# Antibody variants against 40S ribosomal protein S12

The target is 40S ribosomal protein S12: MSDTPAEEVADVPMAEEPAAPGEPMDIMTALQLVLKKAVAHDGLARGLNESVKAIERNNALLCVMAEDCDQPDYTKLIEALCHEHNDVAMIQVTHKLQLGEWAGLCKVDSEGEARKVVGCSCVVVTDYGEETEGLNVLTEYLKTKA

The starting antibody Fv, with heavy (H:) and light (L:) chains each numbered sequentially: VH: QVQLQESGPGLVKPSETLSLTCTVSGFSVSAHSLHWVRQAPGKGLEWLGVIYYTGSTDYNTPFTSRLTISVDTSKNQFSLKLSSVTAADTAVYYCARRKFGAFHHWGQGTLVTVSS VL: EIVLTQSPDFQSVTPKEKVTITCRASQSVGRYLHWYQQKPDQSPKLLIKHTDELESGIPSRFSGSGSGTDFTLTINSLEAEDAATYYCQQSFHPLVTFGQGTKLEIK

Structure prediction before any mutation:
């Protein structure tokens, strides 16, 4: 347990902002950056069971679901729990493998490419870590969906 | 065996609401995300929107003010309503089921003509 | 919005020839790029998902390749029945987009 997480090195790059100045960041890019930051701060519950526990404990800030989840009983439970626990914001992504990669359920090769990705149907953010442009974009997006 | 079938009026007057139903078999509409795609005569495919298995929807940007996608679980159907139609809404309308990001199952399509 | 641009828009081809159709995305879509065939008066038919995964029942003369922003559909020995319009589609972003289509005709 105490052998993770490693102390953050001061020169570790912040998540990159891909958009030019004055152009809004794409919401999926923003979500990817937010999830990467949450992983770095041990603020991400990954998988259906961890996500349920985090929501039940009122630790959930954001719930991310994959469209290709084929466990509808769990999906309905997650939705109900999000509503019961202060209307936790929910956002959809298309692929379990995409979500797994963004949640750090993968190995990264020497060229920075994700390998051996494990699919993930649901993640819950419990700690965003730091305020970032990605988090700002995501927050504004969620206000328009609510 | 998954099957989808579109139904609804083939002719709609301008300014009225286009209303279509997709009847599905081989799966439950409450357990899968369901999409609408249209194709104007001689043109390419245009995605309209989705209703997710959670009940949430996403609509393509040009349609956010006019489009409603809904589900009726008791009839195993989902539907599309597009308000304030014009001749530009004349198209073949498809319902489709997406698996792993790709549209594996399509209905046969139904032509809707918007004309006086 | 992720724009998919196909090339060419139209191609007249001879049977048995190799045909290549490209799809370029306005931003990276990873491997989440799919190909469809549509014959006149028919629904689209999925050929390839996730860049290079051939669907069950699709002839092996069809193949896909690419990553990120540049993708290719290849028909290695064209048959007359392959005359159709071909579309790419991305699923990286929940807002689905299709390429504008590539029409293949037999000479």
């Amino acid at each position: 347990m105490s052998d993770t997480p490693a102390e953050e090195v001061a020169d570790v790059p912040m998540a990159e902002e891909p958009a030019a100045p004055g152009e809004p960041m794409d919401i999926m890019t923003a979500l990817q950056l937010v999830l990467k930051k949450a992983v770095a701060h041990d603020g991400l519950a990954r998988g259906l069971n961890e996500s349920v526990k985090a929501i039940e404990r009122n630790n959930a800030l954001l719930c991310v679901m994959a469209e290709d989840c084929d466990q509808p009983d769990y999906t309905k439970l997650i939705e109900a729990l999000c509503h019961e626990h202060n209307d936790v914001a929910m956002i959809q992504v298309t692929h379990k493998l995409q979500l797994g990669e963004w949640a750090g359920l993968c190995k990264v090769d020497s060229e920075g490419e994700a390998r051996k990705v494990v699919g993930c149907s649901c993640v819950v953010v419990t700690d965003y870590g730091e305020e970032t442009e990605g988090l700002n974009v995501l927050t504004e997006y969620l206000k328009t969906k609510a | 065996q998954v099957q989808l079938q579109e139904s609804g009026p083939g002719l709609v007057k301008p300014s009225e609401t286009l209303s279509l139903t997709c009847t599905v078999s081989g799966f439950s509409v409450s357990a899968h995300s369901l999409h609408w795609v249209r194709q104007a005569p001689g043109k390419g495919l245009e995605w309209l929107g989705v209703i997710y298995y959670t009940g949430s929807t996403d609509y393509n940007t040009p349609f956010t003010s006019r489009l409603t996608i809904s589900v009726d679980t008791s009839k195993n159907q989902f539907s599309l309503k597009l308000s304030s139609v014009t001749a530009a809404d004349t198209a073949v309308y498809y319902c489709a089921r997406r698996k792993f990001g790709a549209f594996h199952h399509w209905g046969q399509g139904t032509l809707v003509t918007v004309s006086s | 919005e992720i724009v998919l641009t196909q090339s060419p828009d139209f191609q007249s081809v001879t049977p048995k020839e190799k045909v290549t159709i490209t799809c370029r995305a306005s931003q990276s879509v990873g491997r989440y790029l799919h190909w469809y065939q549509q014959k006149p008066d028919q629904s689209p038919k999925l050929l390839i998902k996730h860049t290079d995964e051939l669907e069950s029942g699709i002839p092996s003369r069809f193949s896909g390749s690419g990553s990120g922003t540049d993708f290719t559909l290849t028909i290695n020995s064209l048959e007359a029945e392959d005359a159709a319009t071909y579309y790419c589609q991305q699923s990286f972003h929940p807002l689905v987009t299709f390429g504008q289509g590539t029409k293949l005709e037999i000479k």

Every structure and outcome here is a computed prediction, unconfirmed by experiment.

## H:Y53N

The starting design has no reliable pose, so the contacts of H:Tyr53 in CDR-H2 are unknown. Can I order H:Y53N without worrying about losing binding?

Yes, predicted binding improves greatly, and this becomes the working design. H:Asn53 only grazes the target's Pro72 and Thr75, so the gain may come from removing a ring too bulky for the site.

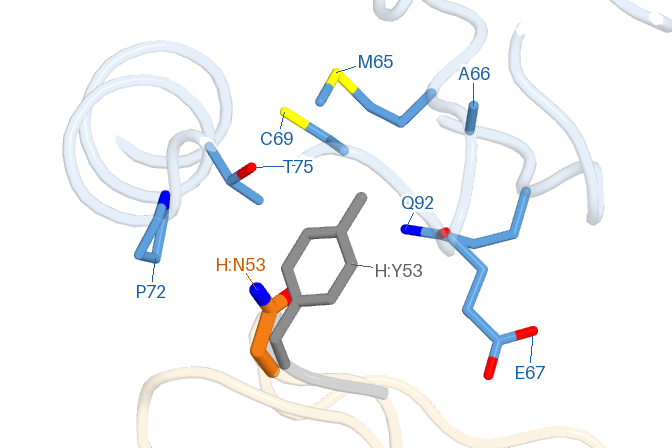
H:Y53N, with the old side chain gray, the new one orange and target residues, including Pro72 and Thr75, blue. These views use one predicted model apiece and draw its polar contacts as dashes; the text follows the consensus of the predictions, so the two can differ.

## H:T54S and H:F100D

H:Thr54 in CDR-H2 brushes the target's Thr75, Glu79 and Gln92, while H:Phe100 in CDR-H3 rests against its Asp68. Is H:T54S with H:F100D an upgrade or a downgrade?

A predicted upgrade, and both replacements carry forward. H:Ser54 settles against target Thr75, and H:Asn53 now hydrogen-bonds to that threonine and contacts target Pro72. H:Asp100 sits near the like-charged target Asp68, which looks unfavorable. A closer CDR-H2 fit may explain the gain, but neither replacement can be credited alone.

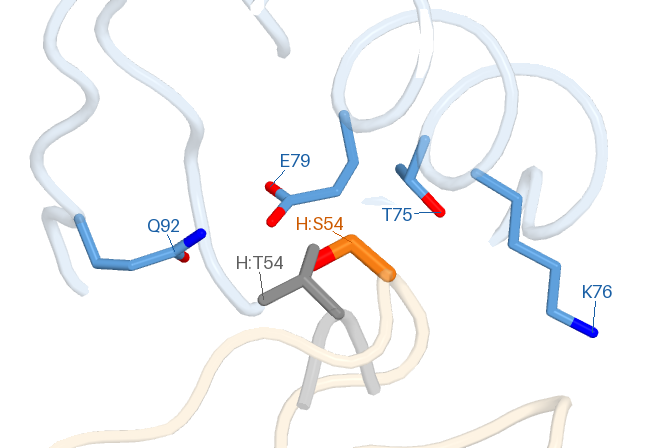
H:T54S beside target Thr75, Lys76, Glu79 and Gln92.

## H:S54Y and L:Y32L

H:Ser54 contacts target Thr75, and L:Tyr32 in CDR-L1 lies against target His95 and Gln98. Is pairing H:S54Y with L:Y32L harmful or helpful?

Very harmful, by prediction. No dependable pose remains. Crowding in CDR-H2, loss of the light-chain ring, or both could be responsible.

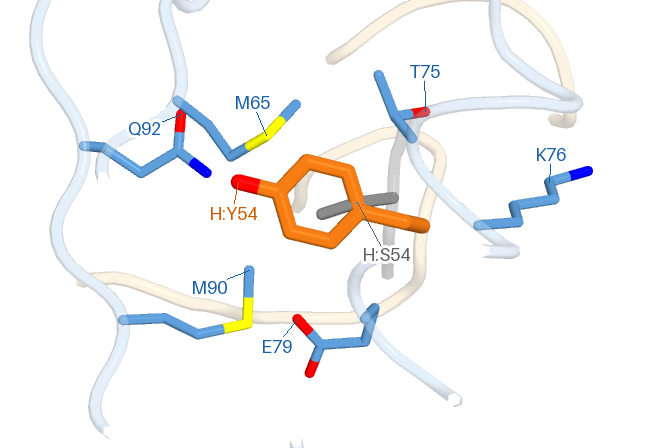
H:S54Y laid onto the earlier pose, near target Thr75, Glu79 and Gln92.

## H:A31K

Consider H:A31K in CDR-H1, where the alanine just reaches target Pro72. Does it raise, lower or preserve binding?

It preserves predicted binding, and the working design keeps alanine. H:Lys31 leans on target Pro72 and forms a salt bridge with target Asp73. The cost of ordering and desolvating a flexible lysine may cancel that benefit.

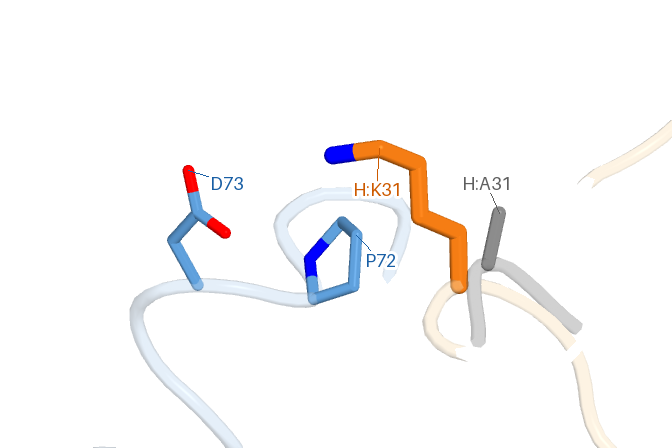
H:A31K beside target Pro72 and Asp73.

## H:S54Q and L:Y32Q

H:Ser54 sits against target Thr75, and L:Tyr32 against target His95 and Gln98. Can I safely combine H:S54Q and L:Y32Q?

No, binding is expected to drop sharply. Again the pose is uncertain. Both paired designs at these positions enlarge the serine and remove the aromatic ring, so the two effects cannot be separated.

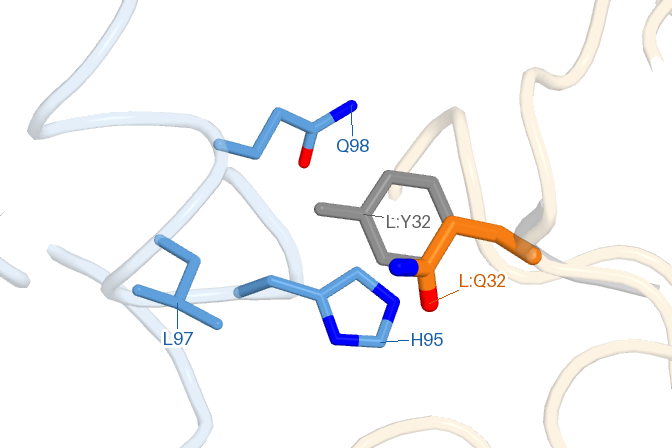
L:Y32Q laid onto the earlier pose, near target His95, Leu97 and Gln98.

## H:Y52R

H:Tyr52 in CDR-H2 lies against the target's Glu67 and Gln92. Is H:Y52R a step up or a step down?

A step down in modelled binding. H:Arg52 keeps the contact with target Gln92 but forms no salt bridge with Glu67. Hydrogen bonds from H:His35 to target Glu67 and from H:Asn53 to target Thr75 disappear, suggesting that the ring helps position its neighbors.

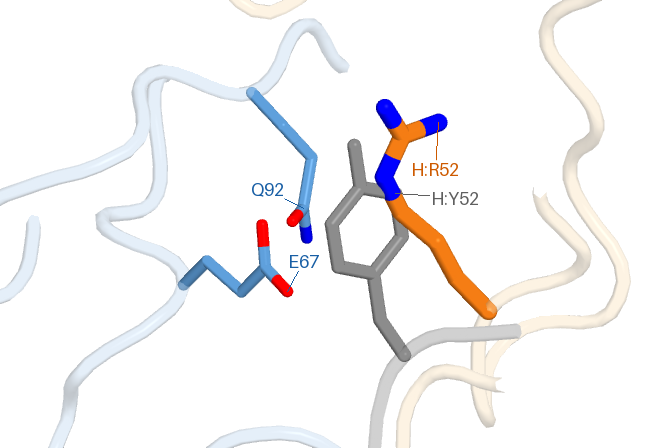
H:Y52R beside target Glu67 and Gln92.

## H:R98S and L:H93Q

H:Arg98 in CDR-H3 forms a salt bridge with target Glu67, and L:His93 in CDR-L3 rests on target Met28. Do H:R98S and L:H93Q together help or hurt?

They hurt predicted binding badly. H:Ser98 has no stable target contact, and L:Gln93 only skims target Asp26 and Met28. The pose shifts, and target Glu67 loses its hydrogen bonds with H:Ser33 and H:His35. New contacts, including one from H:Ser54 to that glutamate, apparently cannot compensate.

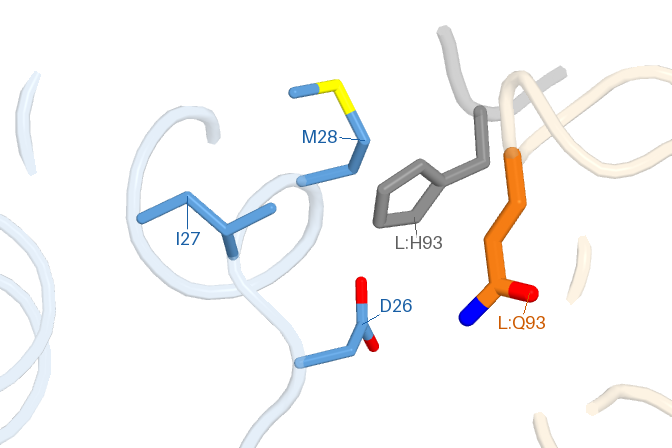
L:H93Q beside target Asp26, Ile27 and Met28.

## H:S30Q

H:Ser30 in CDR-H1 lightly touches target Pro72 and Lys76. Does H:S30Q raise, lower or preserve binding?

Computed binding stays about level, and serine is retained. Glutamine makes the same glancing contacts, so this side chain probably contributes little.

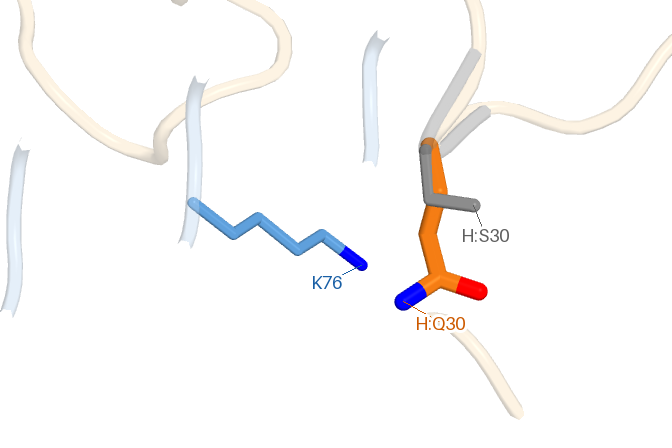
H:S30Q beside target Lys76.

## H:R98S

Can I order H:R98S alone, replacing the arginine that pairs with target Glu67, and still keep binding?

No, predicted binding drops. The serine again finds no lasting partner, and the pose shifts, parting H:Ser33 and H:His35 from target Glu67. The light chain gains contacts with target Met28, Leu97 and Glu101, but these seem a poor substitute for the salt bridge. The loss is milder than in the paired design, suggesting that L:H93Q adds harm there.

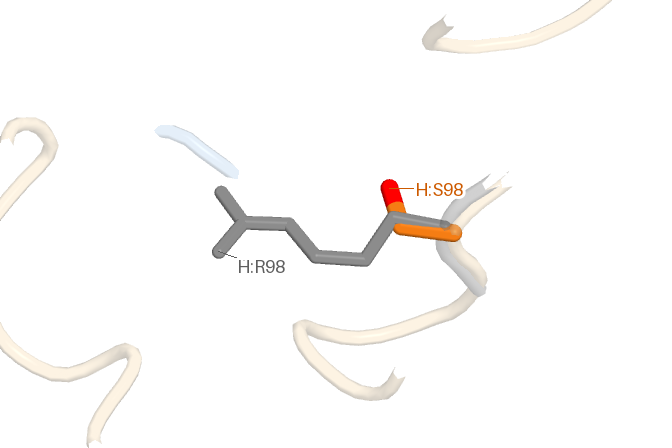
H:R98S with the old binder laid onto the new pose and no target residue close enough to draw.

## H:S33R

H:Ser33 in CDR-H1 nestles against target Glu67 and hydrogen-bonds to it. Is H:S33R an upgrade or a downgrade?

A severe downgrade, by prediction. No credible pose emerges. Although arginine complements glutamate in charge, it is probably too large for the serine's place.

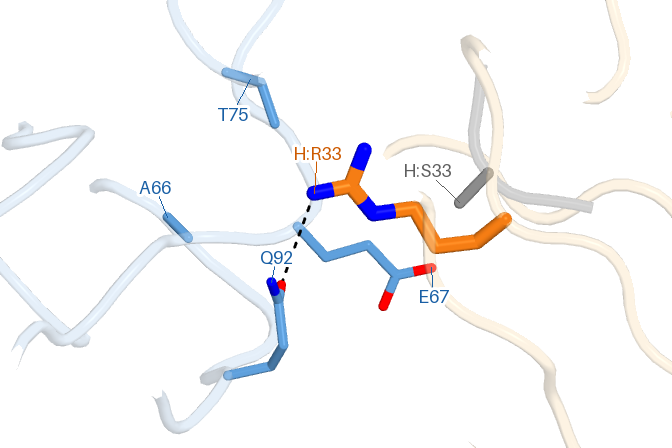
H:S33R near target Ala66, Glu67, Thr75 and Gln92.

## H:R98F

H:R98F puts an aromatic ring in place of H:Arg98, the salt-bridge partner of target Glu67. Is it harmful or helpful?

Harmful to predicted binding. H:Phe98 presses against target Glu67 and Thr94, while H:Asn53 loses its packing with target Pro72. Since serine and phenylalanine both fall short, the positive charge probably matters more than filling the space.

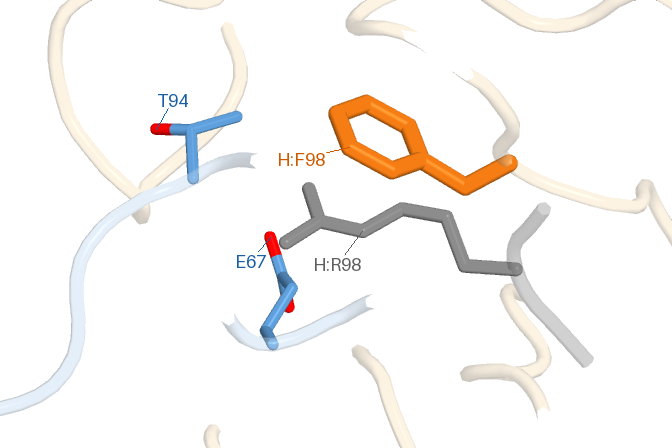
H:R98F beside target Glu67 and Thr94.

## L:F92Y

L:Phe92 in CDR-L3 contacts target Trp102, and its backbone hydrogen-bonds to target Gln98. Does L:F92Y raise, lower or preserve binding?

It raises predicted binding and joins the working design. L:Tyr92 keeps both interactions and also meets target Met28. The gain plausibly comes from extending the ring's reach while preserving its aromatic packing.

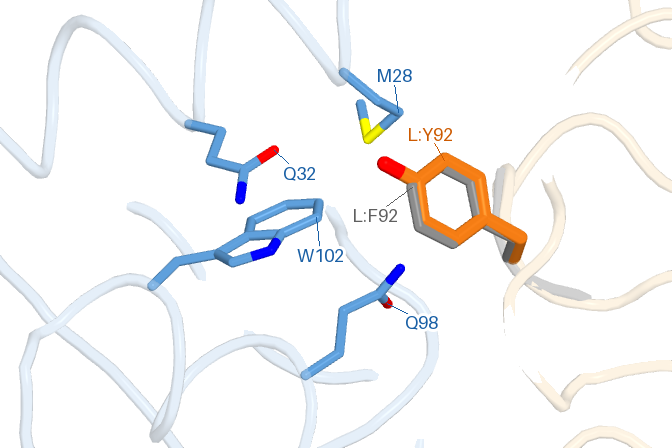
L:F92Y among target Met28, Gln32, Gln98 and Trp102.

## H:S33T

H:Ser33 touches target Glu67 and donates a hydrogen bond to it. Can I make H:S33T without losing binding?

No, predicted binding falls steeply. Threonine keeps both interactions, but H:Asn53 loses its hydrogen bond to the backbone of target Cys69, while the H:Thr57 backbone gains one to target Lys145. The added methyl may disturb a tight fit, though the contacts do not fully explain so large a loss.

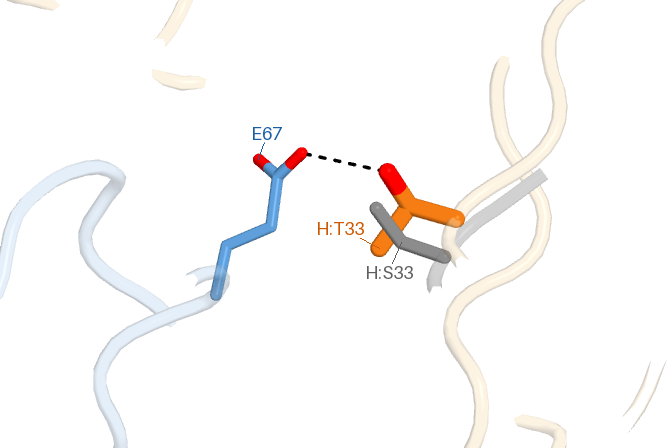
H:S33T beside target Glu67.

## H:N53R

H:Asn53 hydrogen-bonds to the target's Thr75 and Cys69 backbone and lies against its Pro72. Is H:N53R an upgrade or a downgrade?

A large predicted downgrade. Arginine bonds to the backbone of target Glu67 instead, H:His35 loses its bond to that residue, and H:Ser54 loses its packing with target Thr75. Like the original tyrosine, arginine seems too big here.

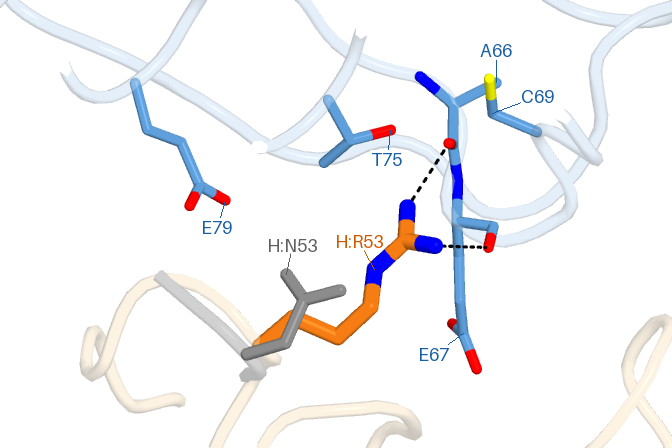
H:N53R with the old binder laid onto the new pose, near target Glu67, Cys69 and Thr75.

## H:Y52D

H:Tyr52 sets its ring against target Glu67 and Gln92. Is H:Y52D helpful or harmful?

Severely harmful, as modelled. H:Asp52 hardly reaches target Gln92, and both H:Ser33 and H:His35 let go of target Glu67, although L:Tyr92 gains packing with target Gln98. Aspartate removes the ring, as arginine does, and probably repels the glutamate as well.

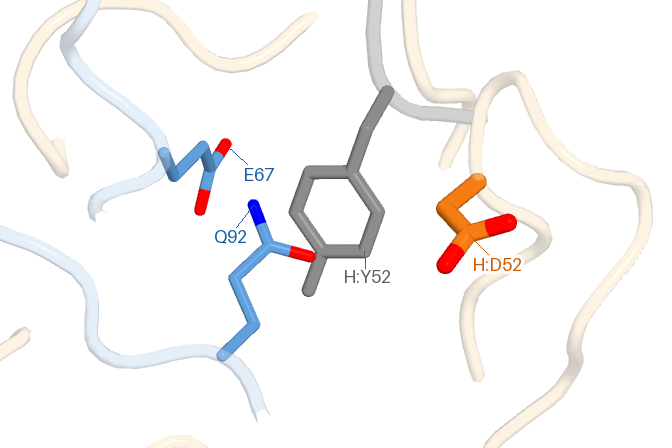
H:Y52D beside target Glu67 and Gln92.

## H:Y53N, H:T54S, H:F100D and L:F92Y together

The best design carries these four replacements. It has a confidently modelled interface and is predicted to bind far better than the start.

Its sequence is: VH: QVQLQESGPGLVKPSETLSLTCTVSGFSVSAHSLHWVRQAPGKGLEWLGVIYNSGSTDYNTPFTSRLTISVDTSKNQFSLKLSSVTAADTAVYYCARRKDGAFHHWGQGTLVTVSS VL: EIVLTQSPDFQSVTPKEKVTITCRASQSVGRYLHWYQQKPDQSPKLLIKHTDELESGIPSRFSGSGSGTDFTLTINSLEAEDAATYYCQQSYHPLVTFGQGTKLEIK

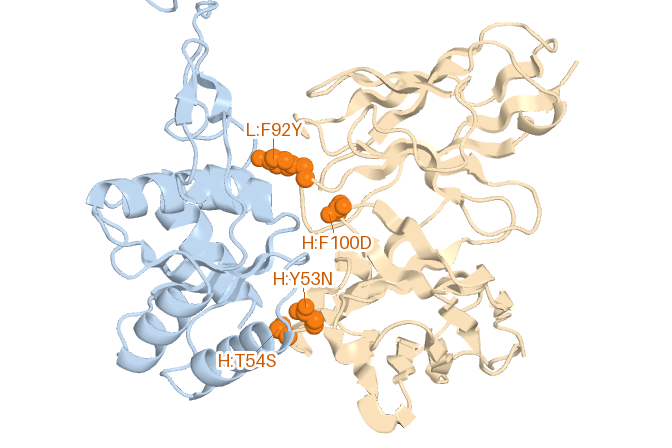
The whole final complex, with the target pale blue, the binder pale orange and side chains that differ from the start as orange spheres.

## What does this target want from a binder?

The predictions favor a polar cradle for target Glu67: a positive H:Arg98, hydrogen bonds from H:Ser33 and H:His35, and the ring of H:Tyr52 alongside. Next to it, compact polar H:Asn53 meets target Cys69, Pro72 and Thr75. H:Ser54 and H:Asp100 are supported only as a pair.

On the light chain, they favor tyrosine at L:92 against target Met28 and Trp102. The rings of L:Tyr32 and L:His93 also look worth keeping, though neither is tested alone.

They argue against bulk at H:53, even an extra methyl at H:33, either charge at H:52 and a neutral residue at H:98. The longer side chains tried at H:30 and H:31 are tolerated but bring no predicted gain.